# Designing a nanobody against ribosome-binding factor A

The target is ribosome-binding factor A from an Actinomycetota bacterium, possibly a single domain of it. The site spans helices, a short stretch of strand and neighbouring loops.

Target sequence: MSVPRQRQRRANEAIREVVGGALLTELSDPRLQMVTVTAVEASPDLGRAKVYWTVLDPGKAEAAASGLEAARGVLQGKVGRALRSRNTPHLVFVRDVLQDRARRLTALIDEVAPADEPPAGGDA

The binder is a 116-residue nanobody, numbered sequentially rather than by an antibody scheme.

Starting sequence: EVQLVESGGGQVETGGSLRLSCQASGSTGKIYMYAWFRQRPGKEREFVATIRVVLPIATYGSSVKGRFTISRDNAKSTVYLQMNSLKPEDTAVYYCYADMLFPDSWGQGTQVTVSS

Folding the sequences together gives this model.
Amino acid sequence: MSVPRQRQRRANEAIREVVGGALLTELSDPRLQMVTVTAVEASPDLGRAKVYWTVLDPGKAEAAASGLEAARGVLQGKVGRALRSRNTPHLVFVRDVLQDRARRLTALIDEVAPADEPPAGGDA
Amino acid sequence: EVQLVESGGGQVETGGSLRLSCQASGSTGKIYMYAWFRQRPGKEREFVATIRVVLPIATYGSSVKGRFTISRDNAKSTVYLQMNSLKPEDTAVYYCYADMLFPDSWGQGTQVTVSS
């Protein structure tokens, strides 16, 4: 049984829920309105955690990065309370370039055999 | 798990209006944000509009701002895209999107065609 791996896994899940939830339900900074968290990787000693993020509109990525840096202290405080740890992990925000690419390319890959004609909605 | 089904697509003349609907079903209480994306012929899928569930702040892509409005009906688990002043360059397949703190879900898409 790998105790460090299990502790990291629980920390990753907790940090993802706290940071992702705060971004979607608590923070109103205009720069953060399109940001989502895709993954978290805590270090083995839980002193640092990489928070992978993406933005719905790639043209807003620089503003989002600045907003995340401005919110770091608030987000770290929330994480520290949720982990019940005397040491709060330092959060490192890393843009998830693979998720950005997947969002842009998925329809081209998946449309080998299009479905039947979509019905017009009653509103058309 | 959440399923999204778009409707309301069709053909409309330049300057016209169309209203898209997206019905969510399944574990809809876990949805934190809805969005619309579109894919124009030969181009990558692009962001159109988003609305958050708890803080209902709407945000728009620059090419549609002022012309499109995203809204929700909480009781019906439905999100809408009101598209006004339509232009030929709005011709695309429009996709509904929902985020549940990862994973996310996509609808199948609905075709919008704006004729000259």

All structures and binding outcomes here are computed predictions, with no experimental measurements behind them. Each variant is made from the baseline, meaning the best design so far, and compared with it.

## CDR1 and CDR2 at the centre of the site

Binder M33 rests against target L24 and L56. Binder R52 touches target L24 and Q33 and hydrogen-bonds to Q33 and the backbone of L23 and L27. Is the M33->R, R52->K variant worth pursuing?

Prediction: Yes, it is expected to bind better and becomes the baseline. R33 keeps the packing and adds hydrogen bonds to target T36 and the backbone of Q33 and V35, while K52 preserves the arginine's hydrogen bonds. Binder D99 also gains a bond to T36. This polar network plausibly explains the gain, though neither substitution is tested alone.

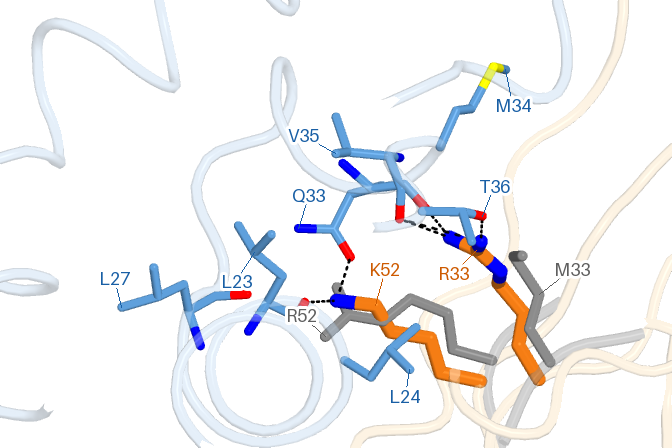
M33->R and R52->K near target L23, L24, L27, Q33, V35 and T36, with old side chains gray, new ones orange and target residues blue. Throughout, dashed lines are the polar contacts of just the one model drawn; some don't hold up in repeat predictions, and the text doesn't count them.

## The binder loops along the target's helices

Binder L55 in CDR2 lies against target T25 and E26. Binder F102 in CDR3 touches target T38 and Q99, and its backbone hydrogen-bonds to R16. How should the L55->S, F102->D variant rank against the baseline?

Prediction: Far below it, with no reliable bound arrangement modelled. Replacing hydrophobic side chains with small polar ones probably removes useful packing, but the blame cannot be divided.

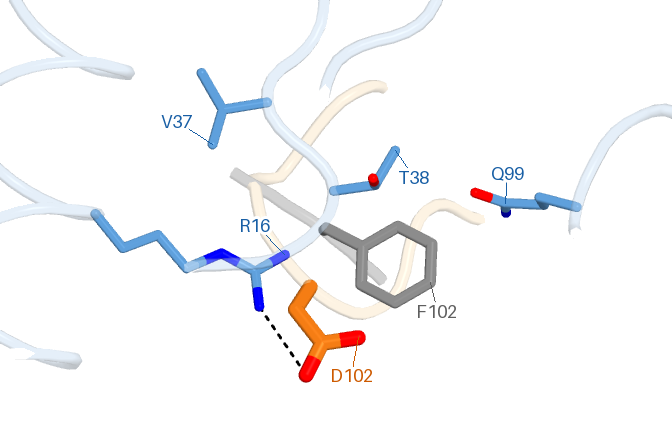
F102->D beside target R16, V37, T38 and Q99.

Binder Y32 in CDR1 sits against target L24 and T25. Is Y32->L worth making?

Prediction: Not for binding; little change is expected, and the baseline stays. L32 touches the same residues, suggesting that an aliphatic side chain can cover this patch without a ring or hydroxyl.

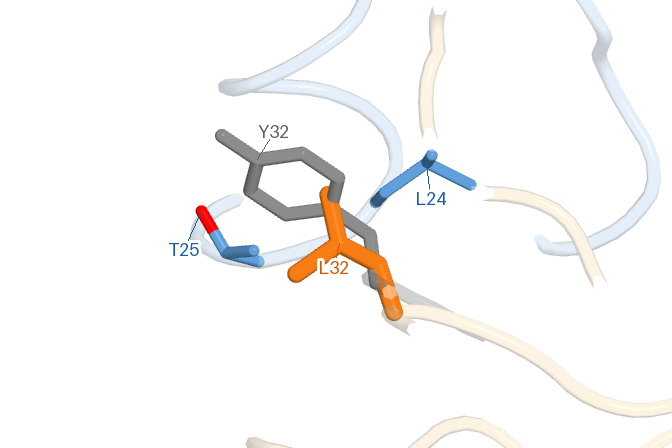
Y32->L beside target L24 and T25.

Binder I57 in CDR2 contacts target S28 and Q33, while Y32 still covers L24 and T25. What is the expected effect of Y32->L with I57->T?

Prediction: Essentially none, so neither is adopted here. L32 keeps its contacts, and T57 retains Q33 but loses S28, a contact that appears dispensable.

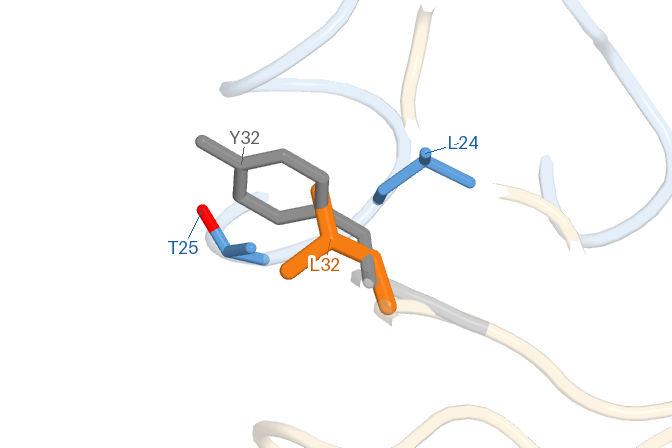
Y32->L with target residues L24 and T25.

Binder F102 lies against target T38 and Q99, with its backbone bonded to R16. Does F102->I sacrifice binding strength?

Prediction: Yes, modelled strength falls, and F102 stays. I102 only packs against R16. Elsewhere, binder D99 and Y97 lose their hydrogen bonds to target T36 and R103, and binder E44 stops packing against R104. In this baseline, the ring may help position CDR3 as a whole.

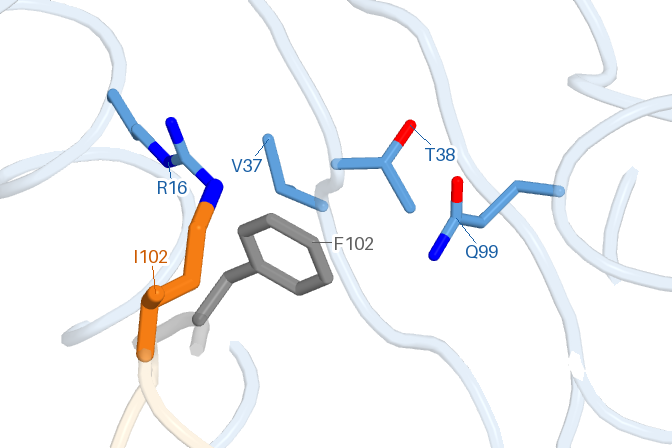
F102->I beside target R16, V37, T38 and Q99.

## The target's strand and adjoining loop

Binder R33 hydrogen-bonds to target Q33, V35 and T36 and touches L24 and L56. Binder F102 meets target R16, T38 and Q99. Is the R33->K, F102->L variant worth pursuing?

Prediction: No, it is predicted to bind far worse and cannot be placed on the target with confidence. Lysine keeps the charge but probably cannot bridge the acceptors that arginine's broad guanidinium group reaches. Losing the F102 ring may also contribute.

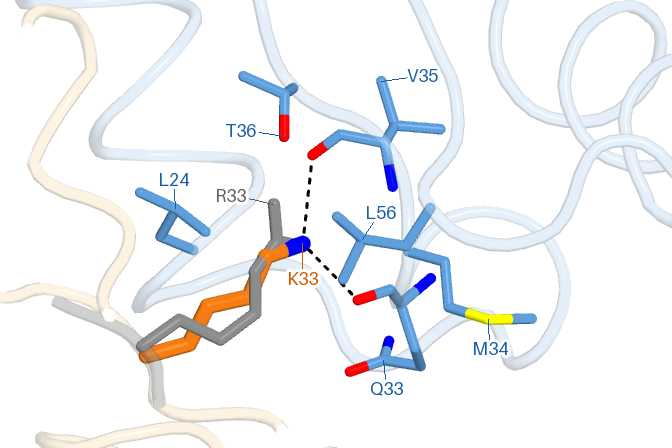
R33->K among target L24, Q33, M34, V35, T36 and L56.

Binder T59 in CDR2 touches target M34. How should T59->K rank against the baseline?

Prediction: About level in computed binding, so T59 stays. K59 touches target Q33 as well as M34, a reminder that an added contact need not bring a gain.

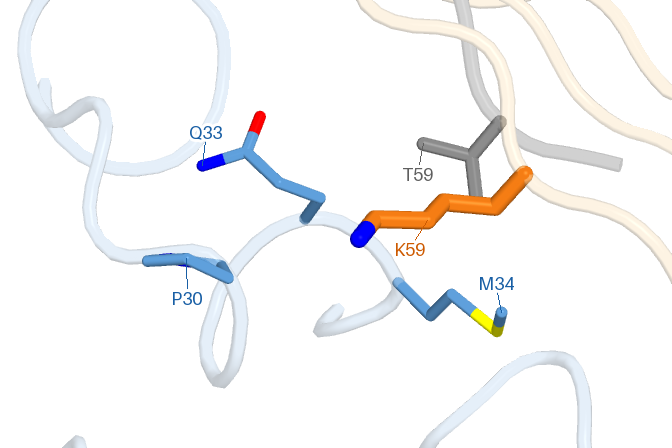
T59->K near target P30, Q33 and M34.

## CDR3 and its neighbours at the helices

Binder Y32 covers target L24 and T25. Binder L101 nestles against target E17, G20 and L24, with its backbone bonded to R16. Is Y32->F with L101->F worth making?

Prediction: Probably not; binding is predicted to fall sharply. F32 loses T25, and F101 packs against R16 in place of E17. Binder F102 and Y97 lose their hydrogen bonds to the target. A rigid ring may fit the helix surface at G20 less well than leucine, although the effect of F32 cannot be separated.

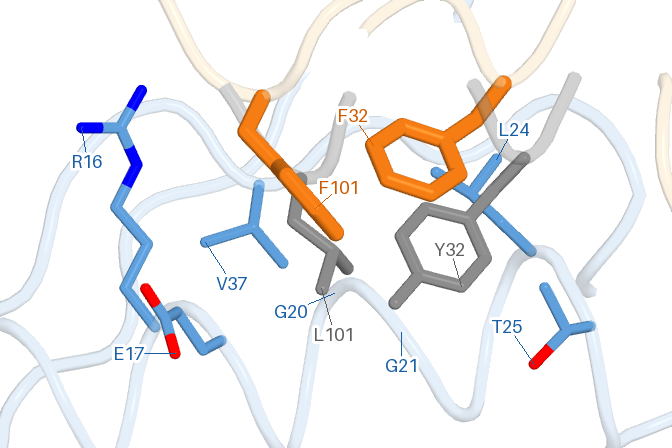
L101->F and Y32->F near target R16, E17, G20, L24 and T25.

Binder L101 covers target E17, G20 and L24, F102 covers T38 and Q99, and both backbones bond to R16. What is the expected effect of L101->F with F102->Y?

Prediction: Binding is expected to diminish greatly, and no dependable complex emerges. Phenylalanine at 101 is again a suspect, but the added hydroxyl at 102 could matter too.

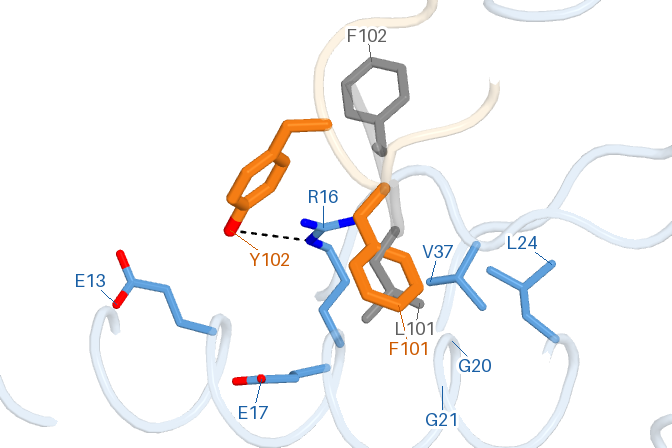
L101->F and F102->Y near target E13, R16, E17, G20 and L24.

Binder D104 forms a salt bridge with target R103, while binder F102 meets R16, T38 and Q99. Does F102->E with D104->G sacrifice binding strength?

Prediction: Yes, computed strength drops, and the baseline stands. Neither new residue holds a lasting target contact, and binder Y97 loses its bond to R103. The missing ring, the missing salt bridge or both could be responsible.

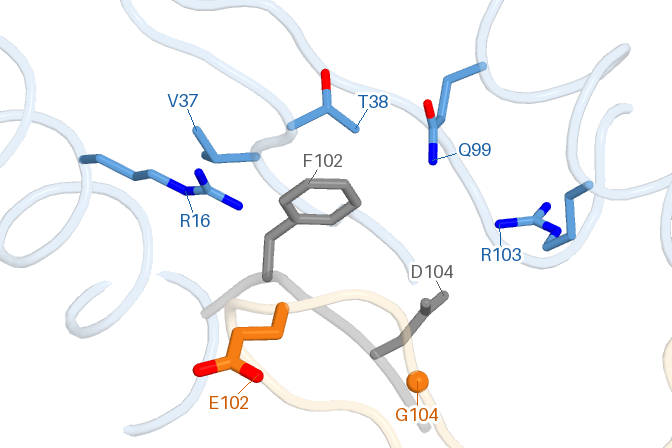
F102->E and D104->G near target R16, T38, Q99 and R103.

Binder L55 rests on target T25 and E26, and binder L101 contacts R16, E17, G20 and L24. Is the L55->R, L101->H variant worth pursuing?

Prediction: No, its modelled binding is far worse. R55 trades its packing for a hydrogen bond to the E26 backbone, and H101 retains only G20. The new bond apparently cannot make up for the hydrophobic coverage lost across the pair.

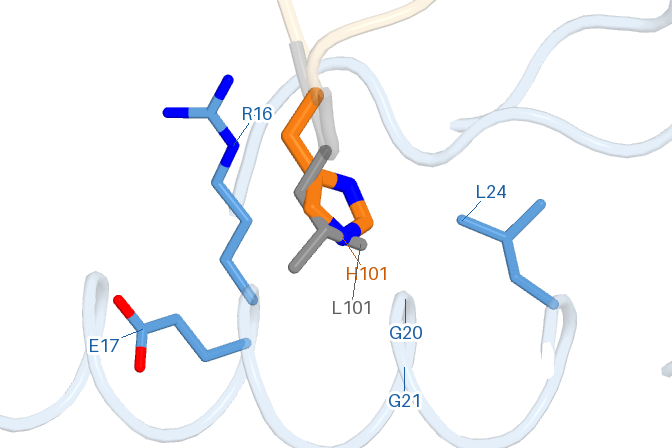
L101->H beside target R16, E17, G20, G21 and L24.

## Around target L56 and T36

Binder Y97 in CDR3 touches target L56 and hydrogen-bonds to R103. How should Y97->N rank against the baseline?

Prediction: Roughly level in predicted binding, and Y97 is kept. N97 makes no persistent target contact, so the tyrosine seems to contribute little. Its lost bond to R103 is therefore unlikely to explain the earlier declines by itself.

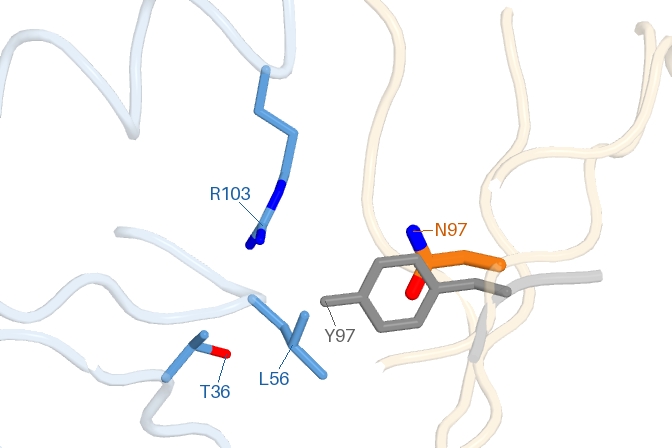
Y97->N near target T36, L56 and R103.

Binder A35 in CDR1 only grazes target L56, while binder L101 contacts R16, E17, G20 and L24. Is A35->G with L101->P worth making?

Prediction: Probably not; a large loss is predicted, with no trustworthy binding geometry. Proline restricts the backbone and lacks leucine's reach, while glycine may loosen the nanobody's fold. Either could disrupt the interface.

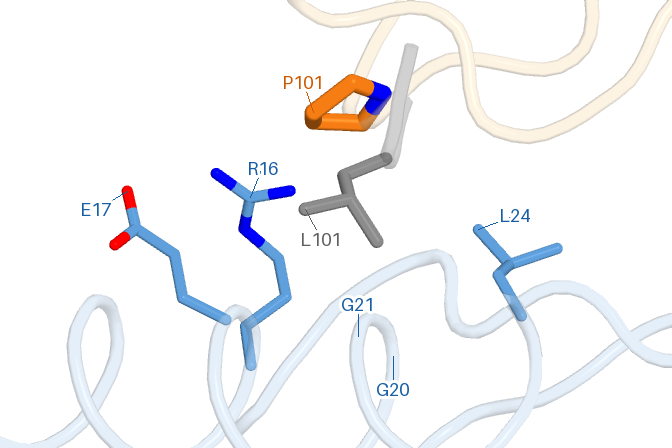
L101->P overlaid on the baseline pose, beside target R16, E17, G20, G21 and L24.

Binder D99 in CDR3 hydrogen-bonds to target T36, and binder Y32 lies on L24 and T25. What is the expected effect of Y32->L with D99->E?

Prediction: It is expected to enhance binding, and both substitutions enter the baseline. L32 keeps the same contacts, while E99 both bonds to and packs against T36. Since Y32->L alone changes little, the gain probably comes from glutamate's extra reach. It comes even though binder F102 gives up T38, Q99 and its backbone bond to R16.

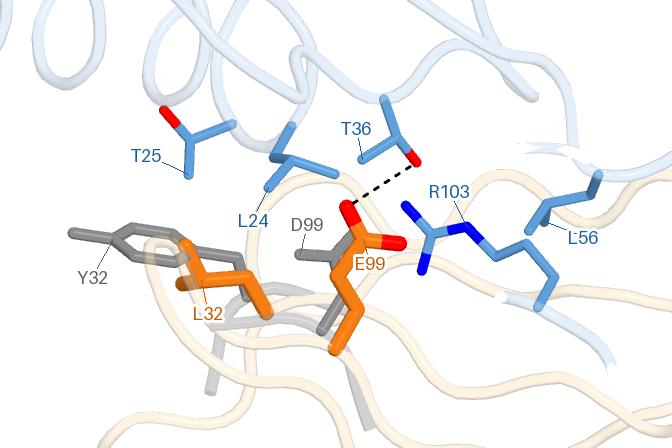
D99->E and Y32->L near target L24, T25, T36, L56 and R103.

## The C-terminal side of CDR3

Binder P103 has no sustained contact with the target. Does P103->G sacrifice binding strength?

Prediction: No, predicted strength improves, and G103 joins the baseline. Glycine makes no sustained contact either, so contacts do not explain the result. A freer backbone may let CDR3 settle with less strain.

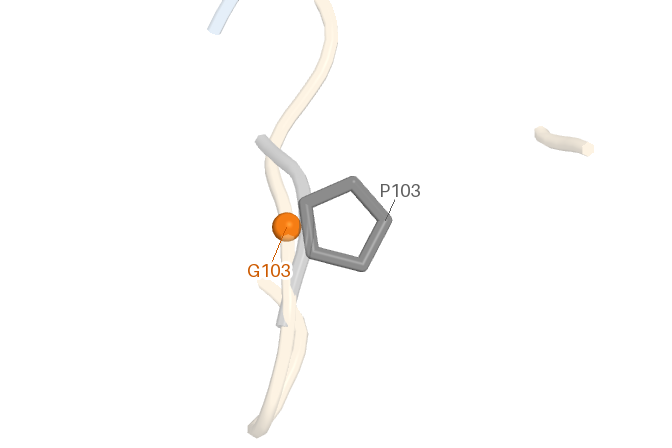
P103->G, with no target residue close enough to be drawn.

Binder F102 now rests against target R16 and E17, and binder D104 merely brushes A124. Is the F102->I, D104->L variant worth pursuing?

Prediction: Not for binding, which is computed to be about unchanged, so the baseline stays. I102 just grazes R16, L104 has no stable contact, and binder Y97 gains packing against target L56. F102->I is harmful in an earlier baseline, so its tolerance here may reflect the altered loop or compensation by L104.

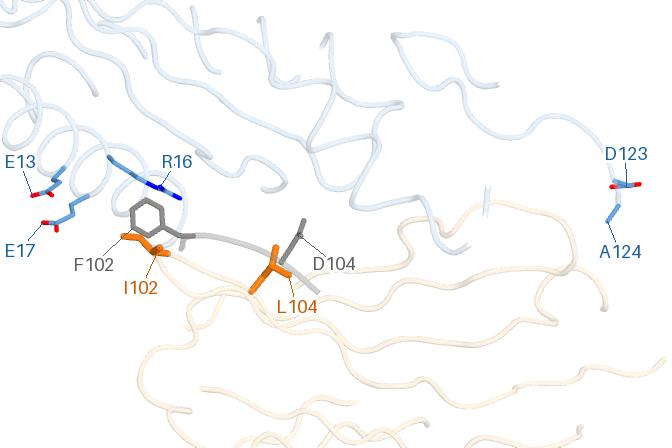
F102->I and D104->L near target E13, R16, E17, D123 and A124.

## The whole interface

The best design carries Y32->L, M33->R, R52->K, D99->E and P103->G. Its predicted binding is far better than that of the starting design, and its interface is modelled with confidence.

Final sequence: EVQLVESGGGQVETGGSLRLSCQASGSTGKILRYAWFRQRPGKEREFVATIKVVLPIATYGSSVKGRFTISRDNAKSTVYLQMNSLKPEDTAVYYCYAEMLFGDSWGQGTQVTVSS

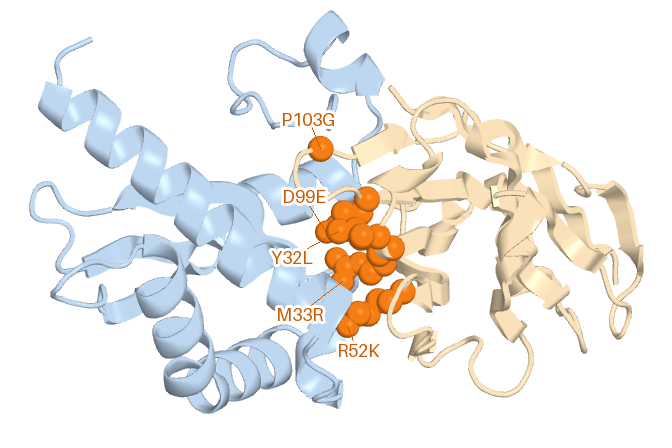
The final complex, with the target pale blue, the binder pale orange and side chains that differ from the start as orange spheres.

The predictions favor long polar side chains at the centre of the site. Binder R33 bonds to target T36 and the backbone of Q33 and V35, E99 also engages T36, and K52 reaches the backbone of L23 and L27.

Around this centre they favor hydrophobic coverage. Leucine or tyrosine at binder position 32 covers target L24 and T25, and leucine at 101 fits against E17 and G20. Binder F37, F47 and T50 surround target L56, while E44 and W106 meet R104 and R103, though these binder positions are never varied. Within CDR3, glycine is favored over proline at 103, and phenylalanine is the safest choice at 102. Positions 57, 59 and 97 tolerate the substitutions tried.

The predictions argue against aromatic residues or proline at binder position 101, polar residues at 55 and lysine at 33. Each appears only alongside another substitution, so these are cautions rather than isolated effects.